Tuning a minibinder against an actinomycete protein, step by step

The target was a septum formation-related domain-containing protein from Actinomycetes, possibly just one domain of it: MVTSLGTRVAGALLSTALLGGLVTAASRPDTVVKDDSFLDAETPGVLNIEAGECFDDPAYDVTFADVIVVYRPCAEGAQNQSYGFVQVPDGEWDEAALRTYAWDGCRRAQSRRWPAGDPGVALYPVLPTPETWADGDRTVMCVRYRPTGRLSPADTR

The starting design was a 92-residue minibinder: MKDAFETLYLDYKGRKVPIGLRLLDAESKGILTEEVQERIKDAVREKLRELGVQSEVHVLITAVPKDGILYLVIKIISEEVVKFFPVEVPLN

Modelled complex:
Amino acid sequence: MVTSLGTRVAGALLSTALLGGLVTAASRPDTVVKDDSFLDAETPGVLNIEAGECFDDPAYDVTFADVIVVYRPCAEGAQNQSYGFVQVPDGEWDEAALRTYAWDGCRRAQSRRWPAGDPGVALYPVLPTPETWADGDRTVMCVRYRPTGRLSPADTR
Amino acid sequence: MKDAFETLYLDYKGRKVPIGLRLLDAESKGILTEEVQERIKDAVREKLRELGVQSEVHVLITAVPKDGILYLVIKIISEEVVKFFPVEVPLN
Repeated sequence: MVTSLGTRVAGALLSTALLGGLVTAASRPDTVVKDDSFLDAETPGVLNIEAGECFDDPAYDVTFADVIVVYRPCAEGAQNQSYGFVQVPDGEWDEAALRTYAWDGCRRAQSRRWPAGDPGVALYPVLPTPETWADGDRTVMCVRYRPTGRLSPADTR
Repeated sequence: MKDAFETLYLDYKGRKVPIGLRLLDAESKGILTEEVQERIKDAVREKLRELGVQSEVHVLITAVPKDGILYLVIKIISEEVVKFFPVEVPLN
């Protein structure tokens, strides 16, 4: 009974079974698949993704028969990186005001961290929804990505 | 990961909107026939129209084929909207 143990280790390494599979010594962290409470931008918690974590865009997964988010080590390259959180003042739901506040806050957070900028890297905020706002959610997650590919490890420093 | 990246171009409101398409099974790249590509563009056009997008927009799609269906998640990003839409497109 051979498990696919080597797949995780081999993220670089499964060569001749013995040599690749275990060592990896070398290797890279396992890909983590999180429970799909992050299906859409209306998901109540940006809380499943922490600052600095890299992840791919939501995608259908054949095994789960549902749309999931795959977390990745930034060193392996990913489509997105959470780079910070913006807290929105309490108040009544106002989507346009929230969106403006979120974009401004995420732009400022990006400028503080990467003051020289990175051509070809863009950002977007993940907002509360009316439902999560009603439950007290006031947190915007700021995300960096490349419209034309993946973030490099240097992009996520 | 074994994925393939393609760029499609959609004519929308007199502009050419690039669509970054990532197919999560590069060995199935042949399924992206001209007919399937047009179905993908039609789905994006419909969503952009429903959202009333007028500013610069980035469109990215992650696609997974399974049992004659192409499962898409369409990511639309502009200052007006940040949305992810699951959409199914028939391959045949």

The site combined a stretch of the target from Asp56 to Val62, the aromatic side chains Tyr124 and Tyr145, and a loop from Arg146 to Arg150, with Arg99 and Arg107 on a helix to one side. The binder met it mainly with side chains from its strands. All structures and binding changes described here came from computer predictions, with nothing measured in the lab. Each step mutated the best design so far, called the template, and was compared with it.

The first step changed tyrosine 71 to tryptophan and glutamate 80 to valine. Tyr71 had rested against the target's Tyr60, while Glu80, in a loop, only grazed its Arg99. Our model suggested that the pair greatly hindered recognition of the target. Both new residues kept similar contacts, but the binder shifted, and its Asp3, Phe5 and Arg22 lost interactions with the target's Arg150, Thr148 and Gln79, respectively. The larger ring or the lost negative charge could have been responsible.

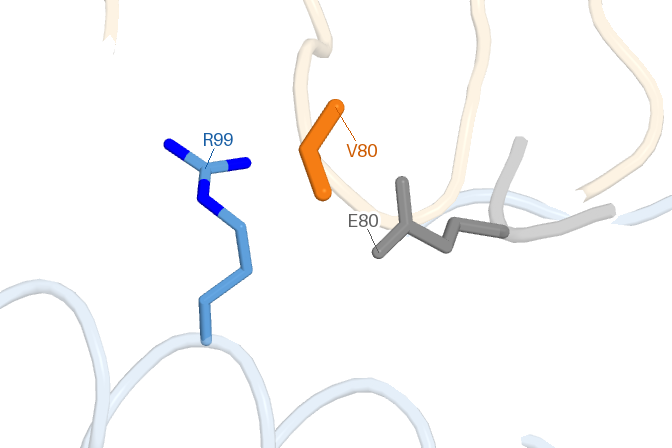
Glutamate 80 to valine near the target's Arg99, with the old binder overlaid on the new pose, the old side chain in gray, the new one in orange and the target in blue. The close-ups each come from a single predicted structure, whose polar contacts are dashed; only those that persist from model to model count as bonds in the text.

Step two changed methionine 1 to valine, at a chain end that had no lasting contact with the target. The predicted consequence for complex formation was a loss. Valine made no steady contact either, yet the same interactions of the binder's Asp3, Phe5 and Arg22 disappeared. Nothing at the mutated position explained this.

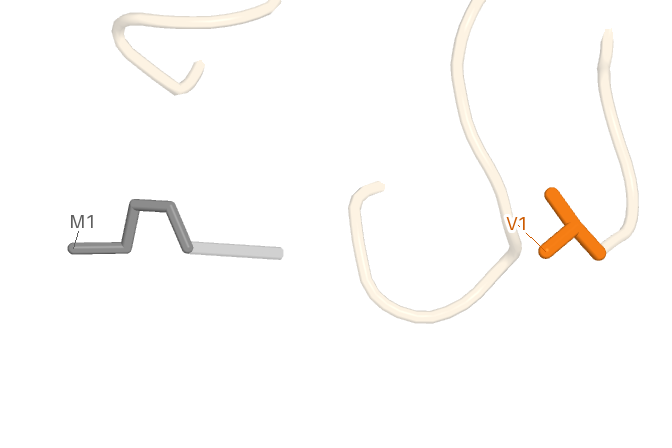
Methionine 1 to valine, with the old binder overlaid on the new pose and no target residue near enough to draw.

Step three changed tyrosine 71 to aspartate, replacing the ring that lay against the target's Tyr60. Swapping in aspartate was expected to leave a much weaker binder. The new residue hardly reached Tyr60, the pose moved, and the same outlying interactions went missing. A short, charged side chain was probably a poor substitute for an aromatic surface.

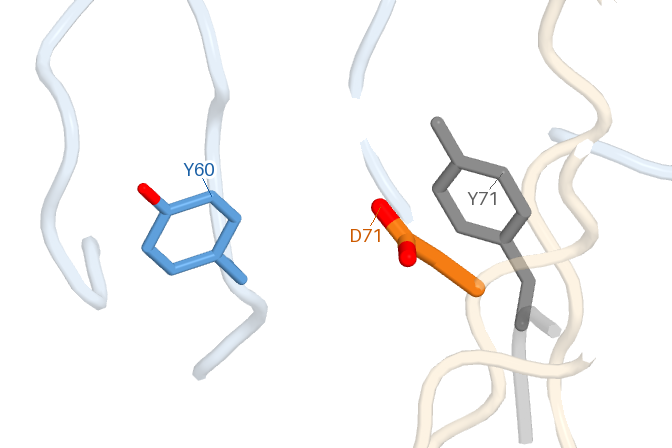
Tyrosine 71 to aspartate beside the target's Tyr60, with the old binder overlaid on the new pose.

Step four changed leucine 60 to proline and isoleucine 77 to phenylalanine. Leu60 had leaned on the target's Tyr145 and Pro147, and Ile77 on its Tyr124 and Tyr145. The model suggested that these mutations hindered recognition. Phe77 still met both tyrosines, but Pro60 merely brushed Asp57 and Tyr145. Proline lacks the backbone NH that strands use to pair, making it a plausible culprit, though the phenylalanine could also have contributed.

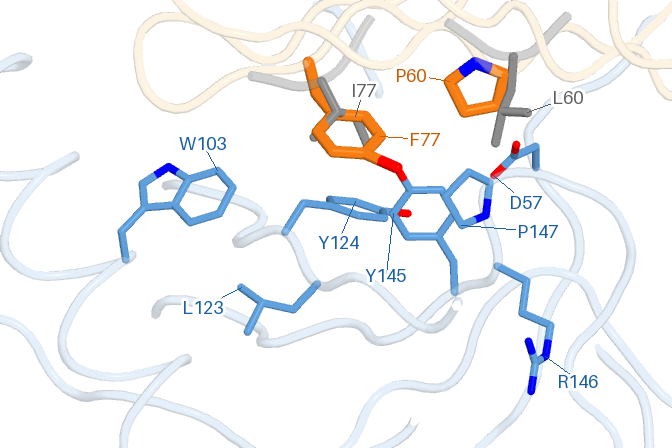
Leucine 60 to proline and isoleucine 77 to phenylalanine, near the target's Tyr124, Tyr145 and Pro147.

Step five changed leucine 60 to phenylalanine, at the same spot on Tyr145 and Pro147, and valine 82, which touched the target's Tyr124, to alanine. The computed effect on complex formation was about nil. Both replacements kept their partners, suggesting some freedom in nonpolar size. The binder's Asp3, Phe5 and Arg22 again lost contacts, so such losses alone were no reliable guide to the outcome. The starting design remained the template.

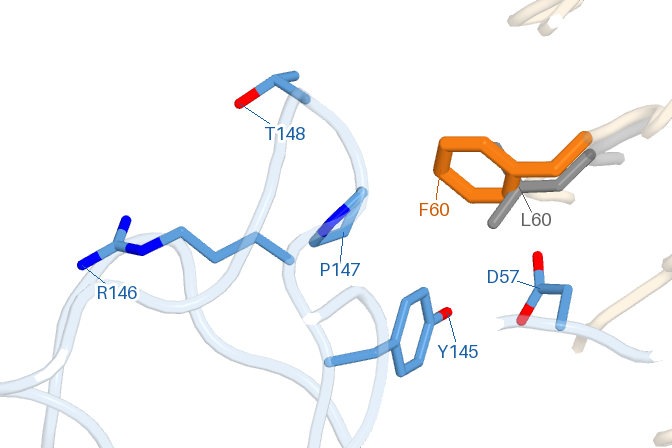
Leucine 60 to phenylalanine beside the target's Tyr145 and Pro147.

Step six changed phenylalanine 84, a strand residue lying against the target's Pro58 and Tyr124, to tyrosine. Swapping in tyrosine was predicted to make a stronger binder, and this became the template. In a shifted pose, the ring left Tyr124, kept Pro58 and reached Ser37, Phe38 and Leu39. The binder's Thr62 also picked up Asp57, and its Phe5 traded Thr148 for Arg150. The added hydroxyl may have favored a ring position that engaged more of the target.

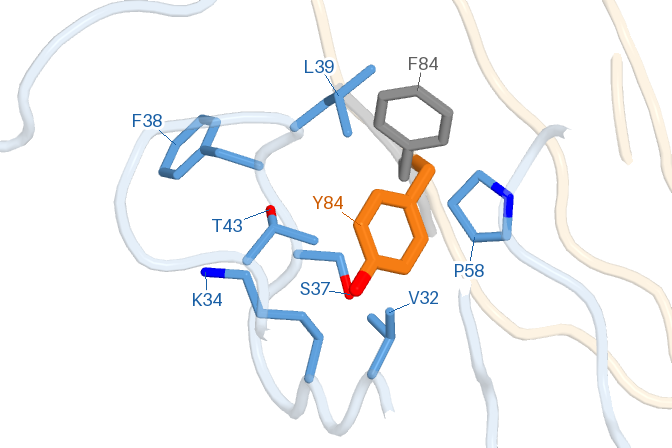
Phenylalanine 84 to tyrosine among the target's Ser37, Phe38, Leu39 and Pro58.

Step seven changed valine 73 to leucine and isoleucine 77 to leucine. Val73 had sat against the target's Pro58, Ala59 and Val67, and in this template Ile77 touched Trp103 as well as Tyr124 and Tyr145. Our model indicated poorer recognition. The pose moved, Leu73 exchanged Val67 for Tyr60, and Leu77 lost Trp103. Valine and isoleucine branch close to the backbone and suit strands, so either change could have disturbed the fit.

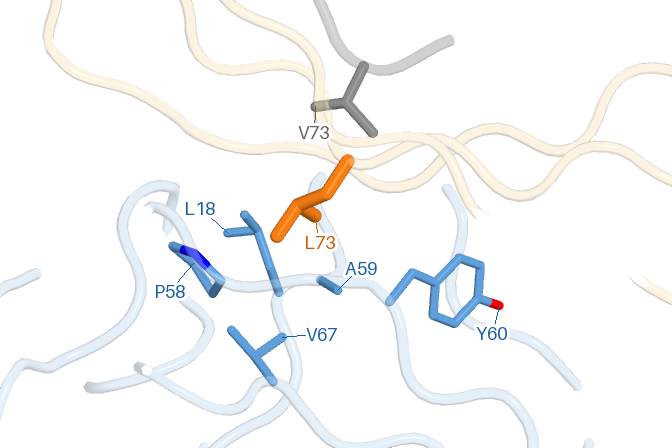
Valine 73 to leucine with the target's Pro58, Ala59, Tyr60 and Val67.

Step eight changed valine 73 to leucine alone, again over Pro58, Ala59 and Val67. The prediction for complex formation showed no real difference, and the template was kept. Leu73 made the same exchange of Val67 for Tyr60, and the pose shifted again. That pointed to position 77, alone or in combination, as the source of the previous loss, perhaps because isoleucine's shape better fitted the target's aromatic cluster.

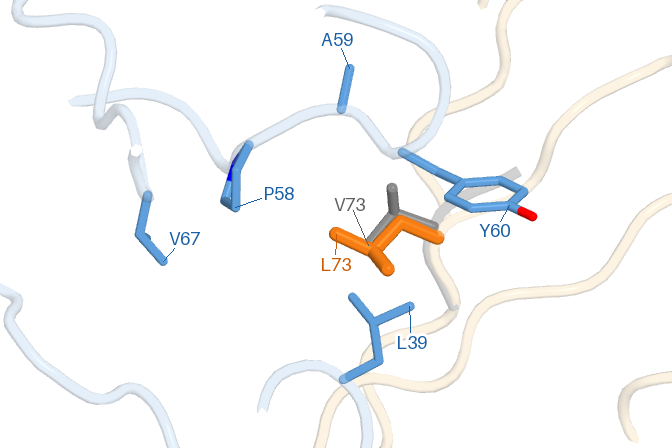
Valine 73 to leucine as a single mutation, near the target's Pro58, Ala59, Tyr60 and Val67.

Step nine changed threonine 62 to leucine and lysine 75 to alanine. Thr62 had touched the target's Asp57 and Ala59 and hydrogen bonded to the backbone of Pro58. Lys75 had formed a salt bridge with Asp57 and hydrogen bonds with Asn80 and Tyr124. Swapping in both left a far weaker predicted binder. The pose shifted, Leu62 retained only Ala59, and Ala75 had no stable partner. Dismantling this polar network probably caused the loss, although each mutation's share was unknown.

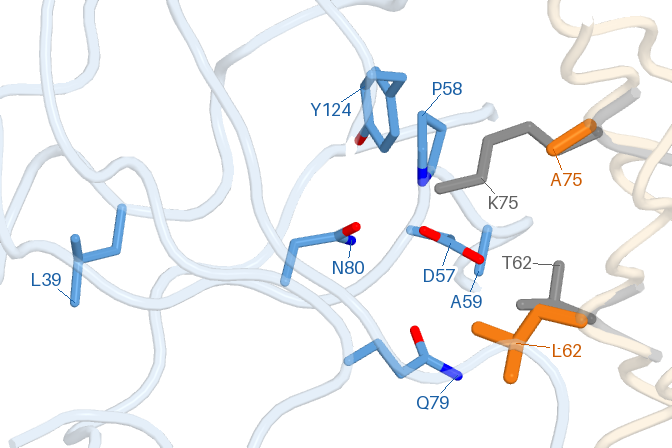
Threonine 62 to leucine and lysine 75 to alanine, around the target's Asp57, Pro58, Ala59, Asn80 and Tyr124.

Step ten changed tyrosine 84 back to phenylalanine and proline 86 to alanine. Tyr84 had contacted the target's Ser37, Phe38, Leu39 and Pro58, while Pro86 skimmed Lys34. The model suggested that recognition suffered. Ala86 settled against Lys34 and Phe84 traded Ser37 for Asp57, while the binder's Thr62 lost its hydrogen bond to Pro58. This agreed with a preference for tyrosine at 84, though the alanine may have played a part.

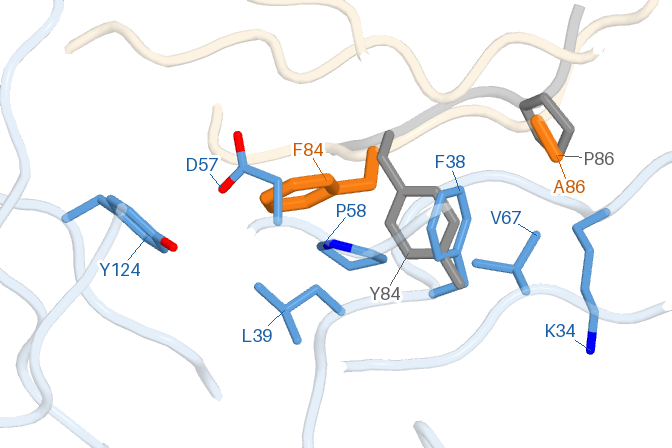
Tyrosine 84 to phenylalanine and proline 86 to alanine, near the target's Lys34, Phe38, Leu39, Asp57 and Pro58.

Step eleven changed leucine 60, the neighbor of the target's Tyr145 and Pro147, to glutamine. The modelled result for complex formation was a large loss. Gln60 stayed against Tyr145 and hydrogen bonded to the backbone of Arg146 and Pro147, but the binder moved, and its Asp3 and Phe5 let go of Arg150. The new bonds apparently did not repay the cost of putting a polar amide on a nonpolar patch.

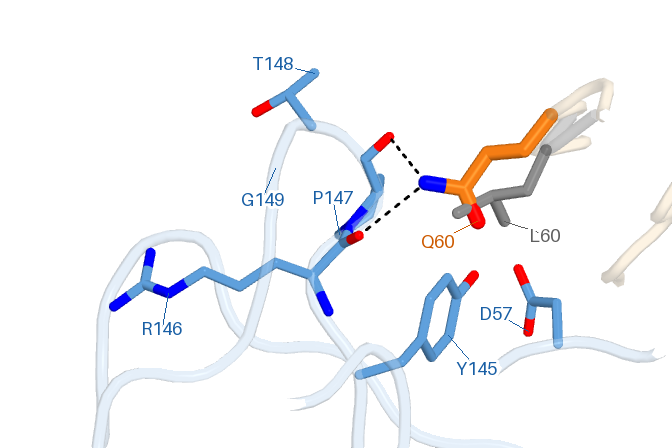
Leucine 60 to glutamine beside the target's Tyr145, Arg146 and Pro147.

Step twelve changed aspartate 3 to glutamate and glutamate 80 to leucine. Asp3 had formed a salt bridge with the target's Arg150, and Glu80 had lain just within reach of Arg99. Swapping these in was expected to give an equally good binder, so the template stood. Despite a shift in pose, Glu3 preserved the salt bridge, and Leu80 made a backbone hydrogen bond to Arg99. A negative charge at 80 therefore seemed dispensable, casting more suspicion on the tryptophan in step one.

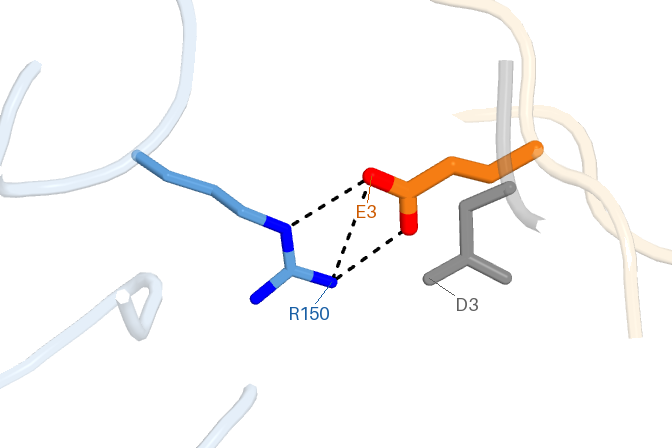
Aspartate 3 to glutamate beside the target's Arg150.

Step thirteen changed threonine 62 to tryptophan, at the position that touched the target's Asp57 and Ala59 and bonded to the Pro58 backbone. Our model suggested that this severely hindered recognition. Trp62 lay against Asp56, Ala59 and Gln79, the hydrogen bond was gone, and the binder's Arg22 lost its salt bridge to Asp56. The bulky ring probably crowded that arginine out. Like leucine earlier, it also lacked threonine's hydroxyl.

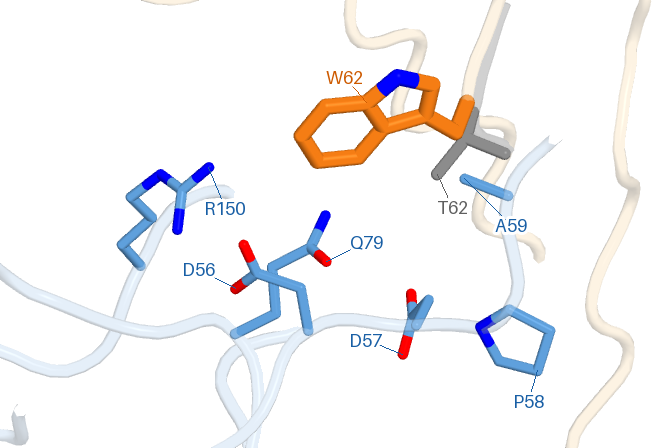
Threonine 62 to tryptophan among the target's Asp56, Asp57, Pro58, Ala59 and Gln79.

Step fourteen changed valine 64, which rested on the target's Tyr60, to tyrosine. Predicted complex formation was essentially unchanged, and the mutation was not kept. Tyr64 held on to Tyr60 and also reached the target's Val62. There seemed to be room for a ring here, but little reward for it.

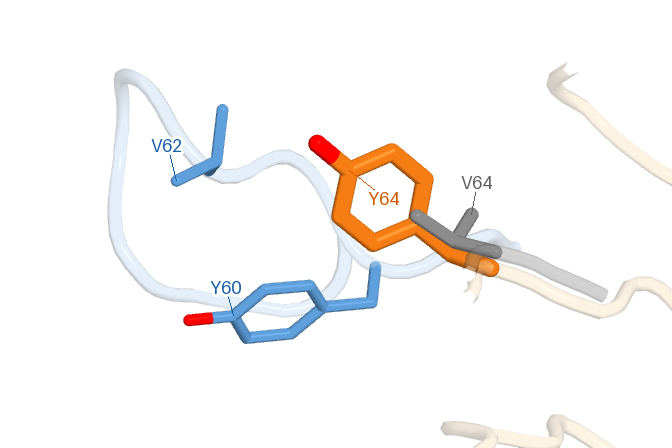
Valine 64 to tyrosine with the target's Tyr60 and Val62.

Step fifteen changed leucine 60 to valine, once more facing the target's Tyr145 and Pro147. Swapping in valine left a binder predicted to be about as good, and the template kept leucine. Val60 touched both partners. Together with the earlier variants, this suggested that a nonpolar side chain compatible with a strand mattered more than its exact size.

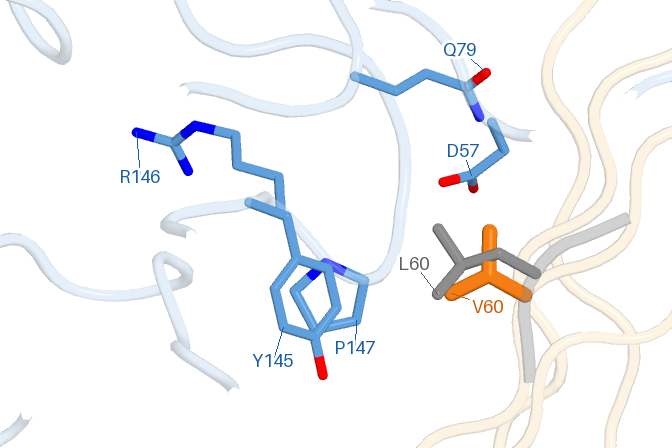
Leucine 60 to valine beside the target's Tyr145 and Pro147.

Step sixteen changed glycine 20 to asparagine and isoleucine 31 to valine. Gly20, in a strand, had only glancing contact with the target's Pro147, and Ile31 had no persistent contact at all. The model suggested that the pair enhanced recognition, and it became the template. Asn20 nestled against Pro147 and Thr148 and hydrogen bonded to the backbone of Pro147 and Gly149, although the binder's Leu60 lost Pro147. Val31 stayed off the interface. An amide pairing with the loop's available backbone was the likelier explanation, but neither mutation was tried alone.

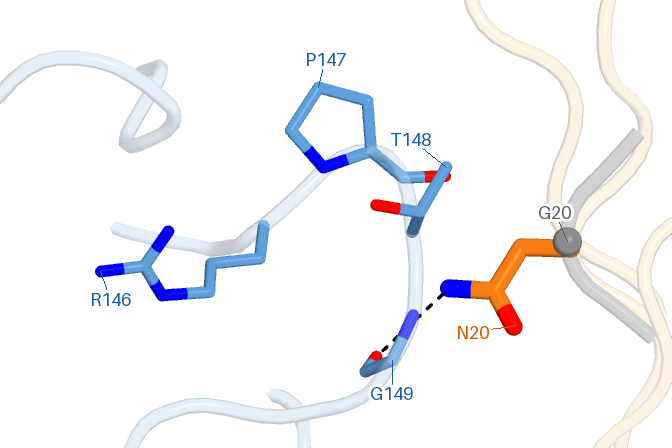
Glycine 20 to asparagine along the target's loop from Arg146 to Gly149.

That design was the best overall, with a confidently predicted interface and better computed binding than the start. It carried phenylalanine 84 to tyrosine, glycine 20 to asparagine and isoleucine 31 to valine: MKDAFETLYLDYKGRKVPINLRLLDAESKGVLTEEVQERIKDAVREKLRELGVQSEVHVLITAVPKDGILYLVIKIISEEVVKYFPVEVPLN

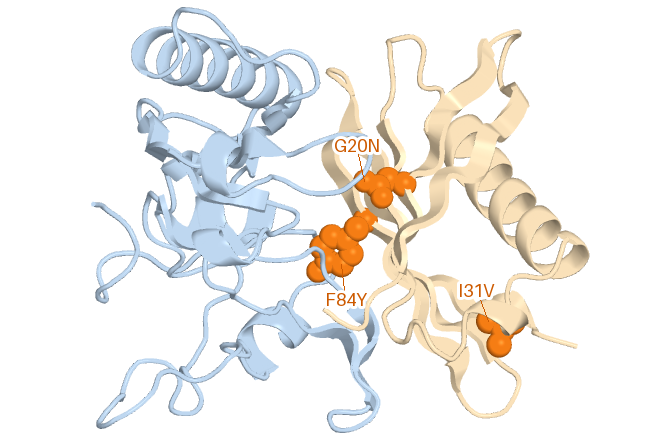
The whole final complex, with the target in pale blue, the binder in pale orange and the side chains that differ from the start as orange spheres.

For this target, the predictions favored a nonpolar surface combined with well-placed polar groups. On the binder, they favored isoleucine at 77 against the target's Tyr124 and Tyr145, and a nonpolar residue at 60 beside Tyr145, where leucine and valine served and phenylalanine appeared to. Tyrosine was preferred at 71, against the target's Tyr60, and at 84, where in the final model it touched Pro58 and hydrogen bonded to the Thr43 backbone. The polar positions were a small threonine at 62 for the Pro58 backbone, probably lysine at 75 for Asp57, and probably asparagine at 20 for the backbone of Pro147 and Gly149.

Binder positions 64 and 73 tolerated larger side chains without a predicted gain, and 3, 80 and 82 looked flexible in paired mutations. The predictions argued against bulk at 62, glutamine at 60, aspartate at 71 and, for unclear reasons, valine at 1. Less certainly, they also disfavored proline at 60, tryptophan at 71 and leucine at 77.